Side chains at the interface of a minibinder and IFNe4

An exposed leucine sits midway along a helical face of IFNe4, a protein from Acipenseroidei, the sturgeons and paddlefishes. Around it lie other nonpolar side chains, several lysines and arginines, and a loop containing valine and proline. The binder designed against this site is a 64-residue minibinder that meets it with two helices.

Target sequence: MSLHSLWVSCCIALLCCQFSLGCKWIQNGQYKFKSKMTLNLLKQMGGELVMNSTVPFRYTVPPHSQKWDDILVLYEAHNQIGKLYIRNLDNLTSVSWNREHLEMFQSAVHRQSVELGKCVEDAVQEEMTISGDMGLQGNTTKRMKRYFKKLEAYLKSKNYTANAWETIRTQIWTFVIQLDLLAAANRRFTE

Starting binder sequence: MKGLSPVQIDDIFYGRYIIANNFPMNARESGKYSDEELKEIEKFADDAIDAIAIEYKKERFGNF

Computed backbone of the complex, before any changes:
């Protein structure tokens, strides 16, 4: 076995490992494309977004600690967006949203969650291999669930009125923008 | 952006992102542009978003 052939093989393997450390769904532009669909569907399913009506709280990404934390945020966010609408289907009677657009929105969010979930599985396996510590995944999940619990409490406190739902639709639209910026920051491997 | 809190930095960059992201949709809804012009507008907006994301990462998380 020649030393040159071994060295080339090691370089190729390192390059392949480097690419596998990222999220393919984000890196190949599919996340961005699907998110544009999500944003368009949110906008189209109802009237104009009420940009001056917001809830008194927001999700804030904690200081950067590990490159996979952002992927976990993206995954759990889409999971929770989907759950928010599924759990409250019976409480949507006050809005006159386009049903086809709502269903397409739910489908787009689901697709994001599924594909990001594959990236999370890869990240969890790699983190276990390197450090043996999975504590960060739990913290991100807990913070995201807490944020969505507050959103649901807001809806309940407003008795699920159309205005409350429109505030939430606008909040979710703005939140997806926040996620898009985070995903864009993760499109290229920069280490 | 010295002296700004993480929330203030986020607000500035979300505002910039929203403007860039909305431009192609507003252009399409206006009816003023051909399909080819809309594709050029989308590319311009995508390039602007990429630049915004790079600067956001630098300002919010340092040079990571």

All structures and binding outcomes here are computed predictions, not laboratory measurements. Each mutant is made from the running best, initially the starting binder, and compared with it.

Do glutamate in place of Val7 and arginine in place of Tyr17 weaken or strengthen the binder's grip? They are predicted to weaken it. In the binder's first helix, Val7 rests against target Arg58, and Tyr17 against target Asp180 and Leu181. The mutant cannot be placed reliably on the target, so there are no new contacts to explain the loss.

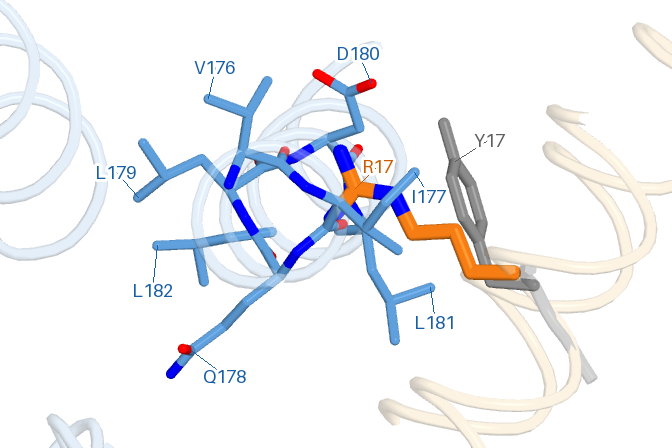
Arginine in place of binder Tyr17, laid onto the earlier pose near target Asp180 and Leu181, with the old side chain gray, the new one orange and target residues blue. Here and below, any dashes link polar atoms that lie close in one sampled model; only those that persist from model to model count as bonds in the text.

Is tryptophan in place of Tyr56, in the binder's second helix, likely to strengthen binding? Yes, predicted binding improves. Tyrosine touches only target Leu181, whereas tryptophan also reaches Val61 and Leu182, and binder Phe61 gains contact with target Pro62. The larger ring system probably fills the nonpolar space between the target's helix and loop more fully. This mutant becomes the running best.

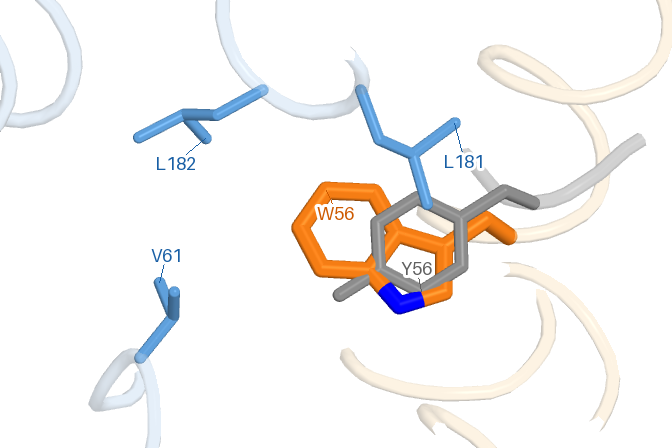
Tryptophan in place of binder Tyr56, with target Val61, Leu181 and Leu182.

How do aspartate in place of Val7 and tyrosine in place of Trp56 alter the interaction? The modelled interaction is diminished. Binder Asp7 forms a salt bridge with target Arg58 and a hydrogen bond to Thr60, but the tyrosine gives up target Val61 and Leu182. The new polar contacts apparently do not make up for the lost packing.

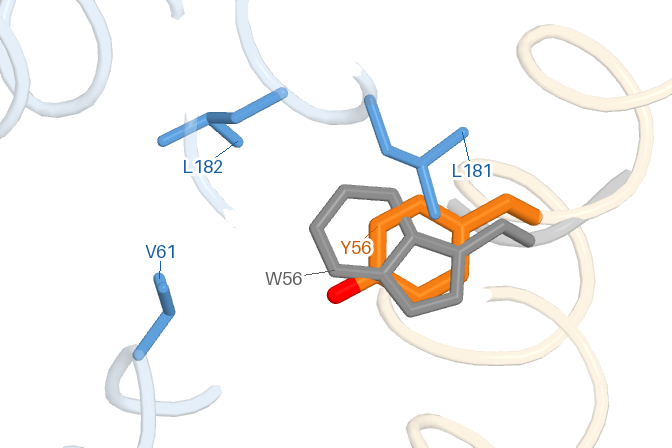
Tyrosine in place of binder Trp56, with target Val61, Leu181 and Leu182.

Is the grip weaker or stronger with lysine in place of Asp50 and tyrosine in place of Trp56? It is predicted to be much weaker. Binder position 56 again keeps only target Leu181. On the same binder helix, position 50 trades a salt bridge with target Arg187 for contact with Phe189. A positive charge near that arginine may add to the cost, though the lysine is not tested alone.

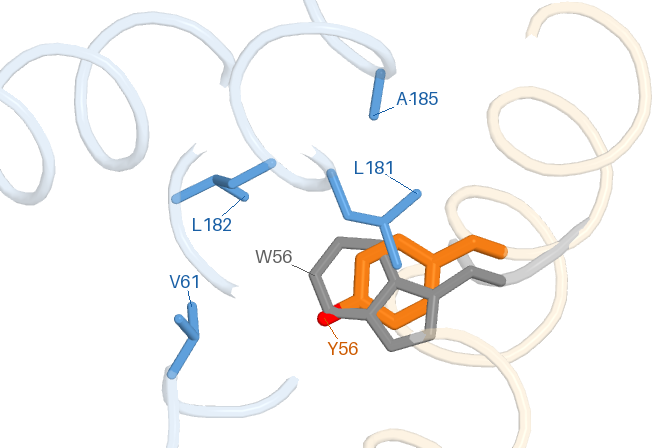
Tyrosine in place of binder Trp56, with target Val61, Leu181, Leu182 and Ala185.

Are leucine in place of Trp56 and phenylalanine in place of Arg60 likely to strengthen binding? No, computed binding falls sharply, and no dependable bound structure emerges. Leucine has less reach than tryptophan, and phenylalanine's side chain cannot supply the hydrogen bond that binder Arg60 makes to the backbone of target Val61. Either loss could matter.

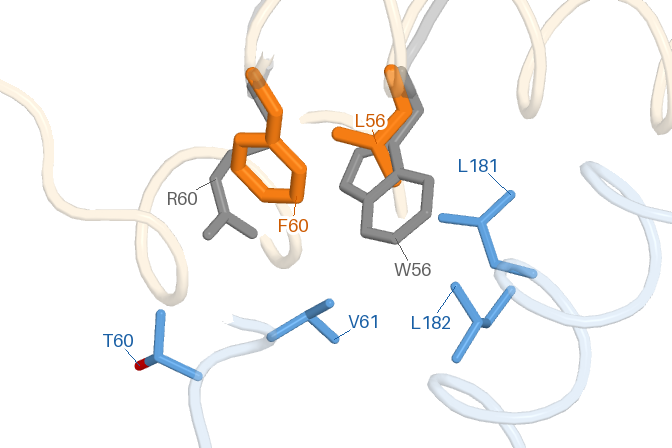
Leucine in place of binder Trp56 and phenylalanine in place of Arg60, laid onto the earlier pose near target Thr60, Val61, Leu181 and Leu182.

How does arginine in place of Tyr17, by itself, alter the interaction? The predicted interaction is greatly diminished. In the running best, this tyrosine lies across target Ile177, Asp180 and Leu181. Arginine might seem a good partner for the aspartate, but the mutant's position on the target is uncertain. The largely nonpolar patch probably suits an aromatic ring better than a flexible, charged chain.

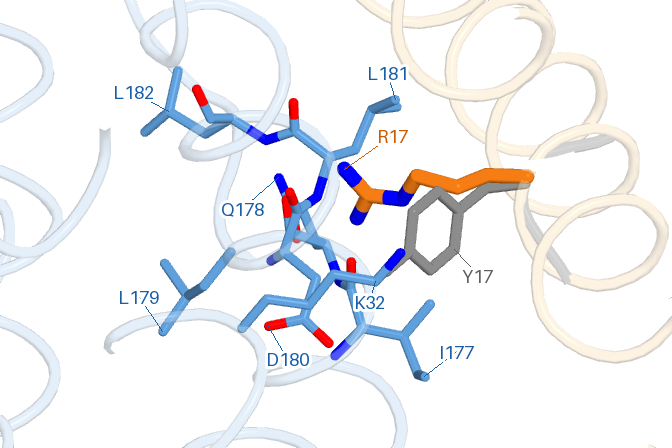
Arginine in place of binder Tyr17, laid onto the earlier pose near target Lys32, Ile177, Asp180 and Leu181.

Does methionine in place of Trp56 loosen or tighten the grip? It loosens the modelled grip considerably. No trustworthy pose shows what becomes of the contacts with target Val61, Leu181 and Leu182. Since methionine is also nonpolar, the result suggests that this spot needs the breadth and rigidity of tryptophan as well as its hydrophobic character.

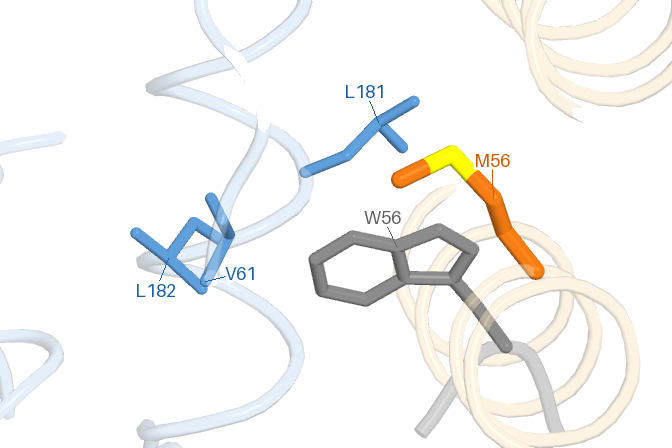
Methionine in place of binder Trp56, with target Val61, Leu181 and Leu182.

Are glutamine in place of Asp11 and phenylalanine in place of Trp56 likely to improve binding? No, they are predicted to weaken it greatly. Asp11, in the binder's first helix, forms a salt bridge with target Arg58, while neutral glutamine finds no lasting partner. The phenylalanine reaches only target Leu181, and binder Arg60 loses its hydrogen bond to the loop. Charge pairing and packing suffer together, so their shares cannot be separated.

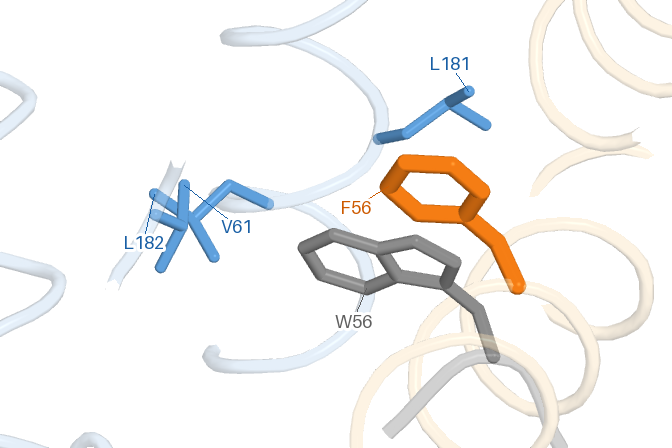
Phenylalanine in place of binder Trp56, with target Val61, Leu181 and Leu182.

What do tyrosine in place of Asp10 and leucine in place of Phe61 do to the interaction? The computed interaction is much diminished. Binder Asp10 only grazes target Thr60, and the tyrosine settles against Arg58, Gln178 and Leu181. At the end of the binder's second helix, however, Phe61 covers target Val61, Pro62 and Pro63, while leucine merely brushes Pro63 and Ser65. Binder Tyr17 loses target Asp180, and binder Arg60 exchanges its hydrogen bond for packing against target Val61 and a salt bridge with Asp70. These mixed changes do not single out a cause.

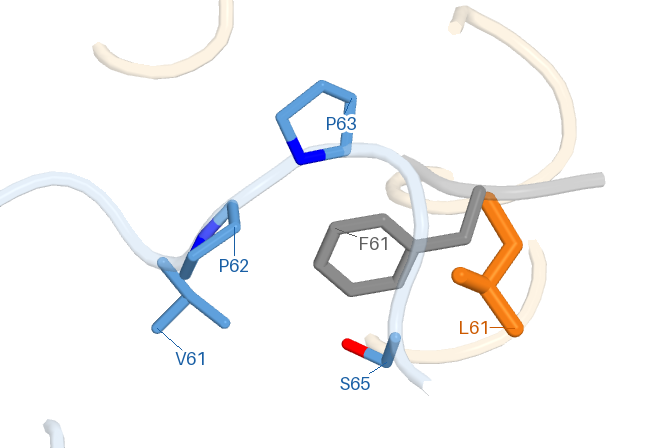
Leucine in place of binder Phe61, with target Val61, Pro62, Pro63 and Ser65.

Do valine in place of Tyr17 and tryptophan in place of Arg60 weaken or strengthen the grip? They weaken the predicted grip severely, leaving the binder's placement unresolved. Valine is probably too short to cover target Ile177, Asp180 and Leu181 as tyrosine does, and tryptophan may not reproduce arginine's hydrogen bond to target Val61.

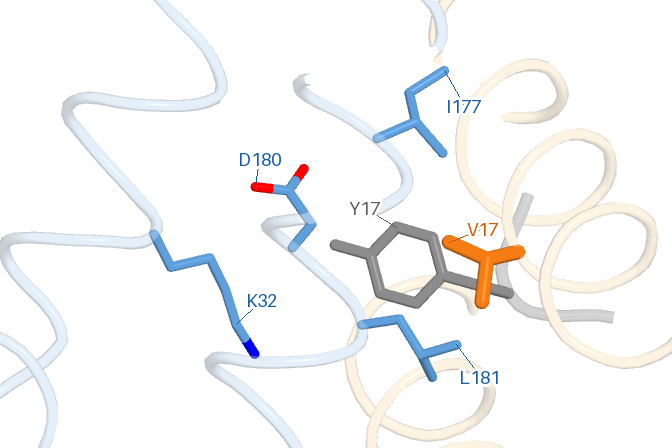
Valine in place of binder Tyr17, with target Lys32, Ile177, Asp180 and Leu181.

Is serine in place of Phe61 likely to strengthen binding? No, it is predicted to be about neutral. The ring's packing against target Val61, Pro62 and Pro63 gives way to faint contact with Pro63 and His64. Binder Lys57 gains a hydrogen bond to target Ser65, which may compensate. The ring thus seems dispensable, a reason not to blame its loss alone for the earlier result with leucine here. The running best keeps Phe61.

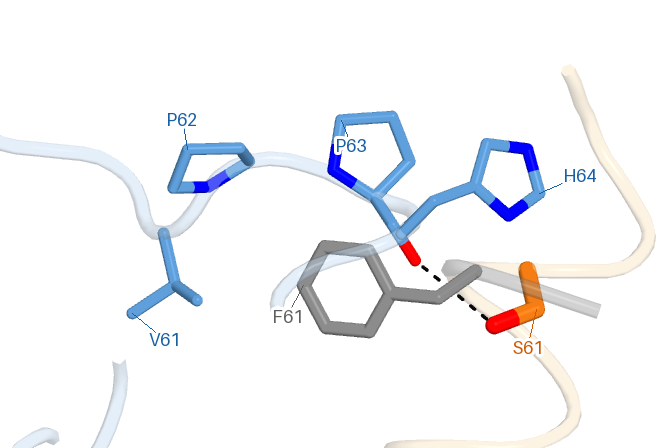
Serine in place of binder Phe61, with target Val61, Pro62, Pro63 and His64.

How do glutamate in place of Val7 and tyrosine in place of Trp56 change the interaction? It is diminished in the prediction. Glutamate keeps valine's contact with target Arg58 and adds Thr60, without forming a salt bridge. Tyrosine again loses target Val61 and Leu182. Neither acid at binder position 7 appears to offset the smaller ring.

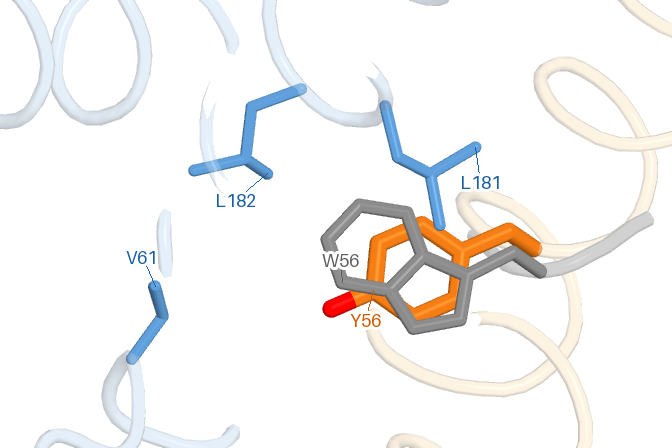
Tyrosine in place of binder Trp56, beside target Val61, Leu181 and Leu182.

Is the grip weaker or stronger with isoleucine in place of Tyr14 and tryptophan in place of Phe61? It is predicted to be much stronger. In the binder's first helix, isoleucine rests on target Ile177, as the tyrosine does in the running best. Tryptophan keeps the contacts with target Val61, Pro62 and Pro63, adds His64, and forms a hydrogen bond to the Pro62 backbone, which a phenylalanine ring cannot do. Elsewhere, binder Asp10 gains a hydrogen bond to target Gln178, binder Tyr17 reaches target Leu39, and binder Asp46 pairs with target Lys36. Either mutation or both may be responsible, and both enter the running best.

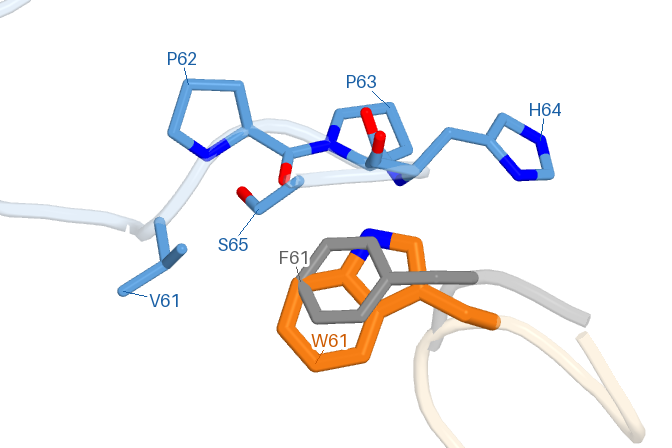
Tryptophan in place of binder Phe61, with the target loop from Val61 to Ser65.

Is isoleucine in place of Ala53 likely to strengthen binding? No, modelled binding is far weaker. This alanine in the binder's second helix sits close against target Leu181, Ala184 and Ala185. Isoleucine loses Leu181 and meets Phe189, and the binder shifts. New contacts appear, including a salt bridge from binder Asp46 to target Arg188, but binder Tyr17 leaves target Leu39 and Ile177, and binder Asp10 loses its hydrogen bond. The branched side chain is probably too bulky for this close approach.

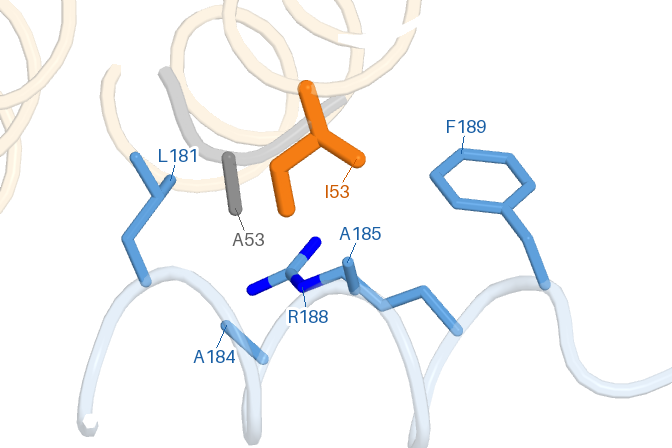
Isoleucine in place of binder Ala53, with target Leu181, Ala184, Ala185, Arg188 and Phe189.

How do phenylalanine in place of Asn21 and phenylalanine in place of Trp61 alter the interaction? The predicted interaction is enhanced. Asn21, in the binder's first helix, hardly reaches target Lys36, whereas phenylalanine lies against Lys36 and Leu39. Binder position 61 keeps target Val61 and Pro63 but loses Pro62, His64 and the hydrogen bond, while binder Asp50 gains a salt bridge with target Lys32. The added nonpolar packing plausibly outweighs what is lost at the loop, though neither mutation is isolated. Both are carried forward.

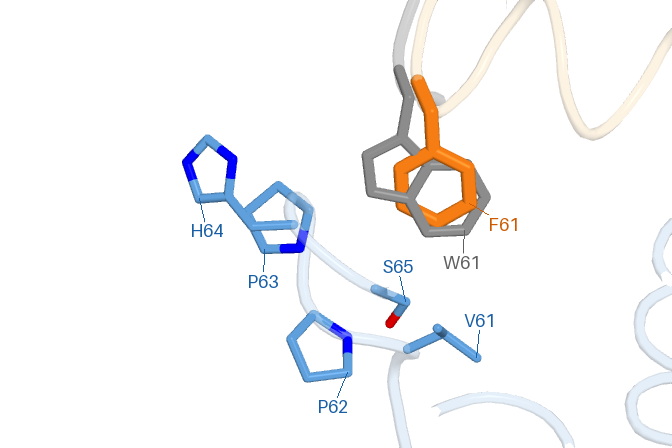
Phenylalanine in place of binder Trp61, with the target loop from Val61 to Ser65.

This last mutant is the best overall and is predicted to bind far better than the starting binder. It carries isoleucine in place of Tyr14, phenylalanine in place of Asn21 and tryptophan in place of Tyr56.

Final binder sequence: MKGLSPVQIDDIFIGRYIIAFNFPMNARESGKYSDEELKEIEKFADDAIDAIAIEWKKERFGNF

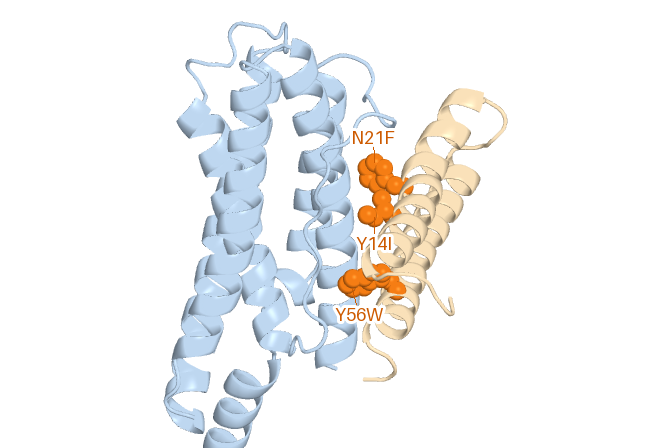
The final complex, with the target pale blue, the binder pale orange and the side chains that differ from the start as orange spheres.

Against this target, the predictions favor a binder with tryptophan at position 56, over target Leu181 and Leu182, tyrosine at 17, over target Leu39, Ile177 and Asp180, and a small alanine at 53 where the helices meet closely. Binder Ile14 and Phe21 belong to the favored nonpolar face too, although each arrives with another mutation. Binder position 61 is more tolerant, with phenylalanine, tryptophan and serine all appearing in designs that hold or improve predicted binding.

Around that core, the predictions favor keeping binder Asp11 opposite target Arg58, binder Asp46 and Asp50 near the target's lysines, and binder Arg60 hydrogen bonded to the loop backbone, though no single mutation tests these polar contacts. They disfavor smaller side chains at 56, arginine at 17, bulk at 53 and, less certainly, a positive charge at 50.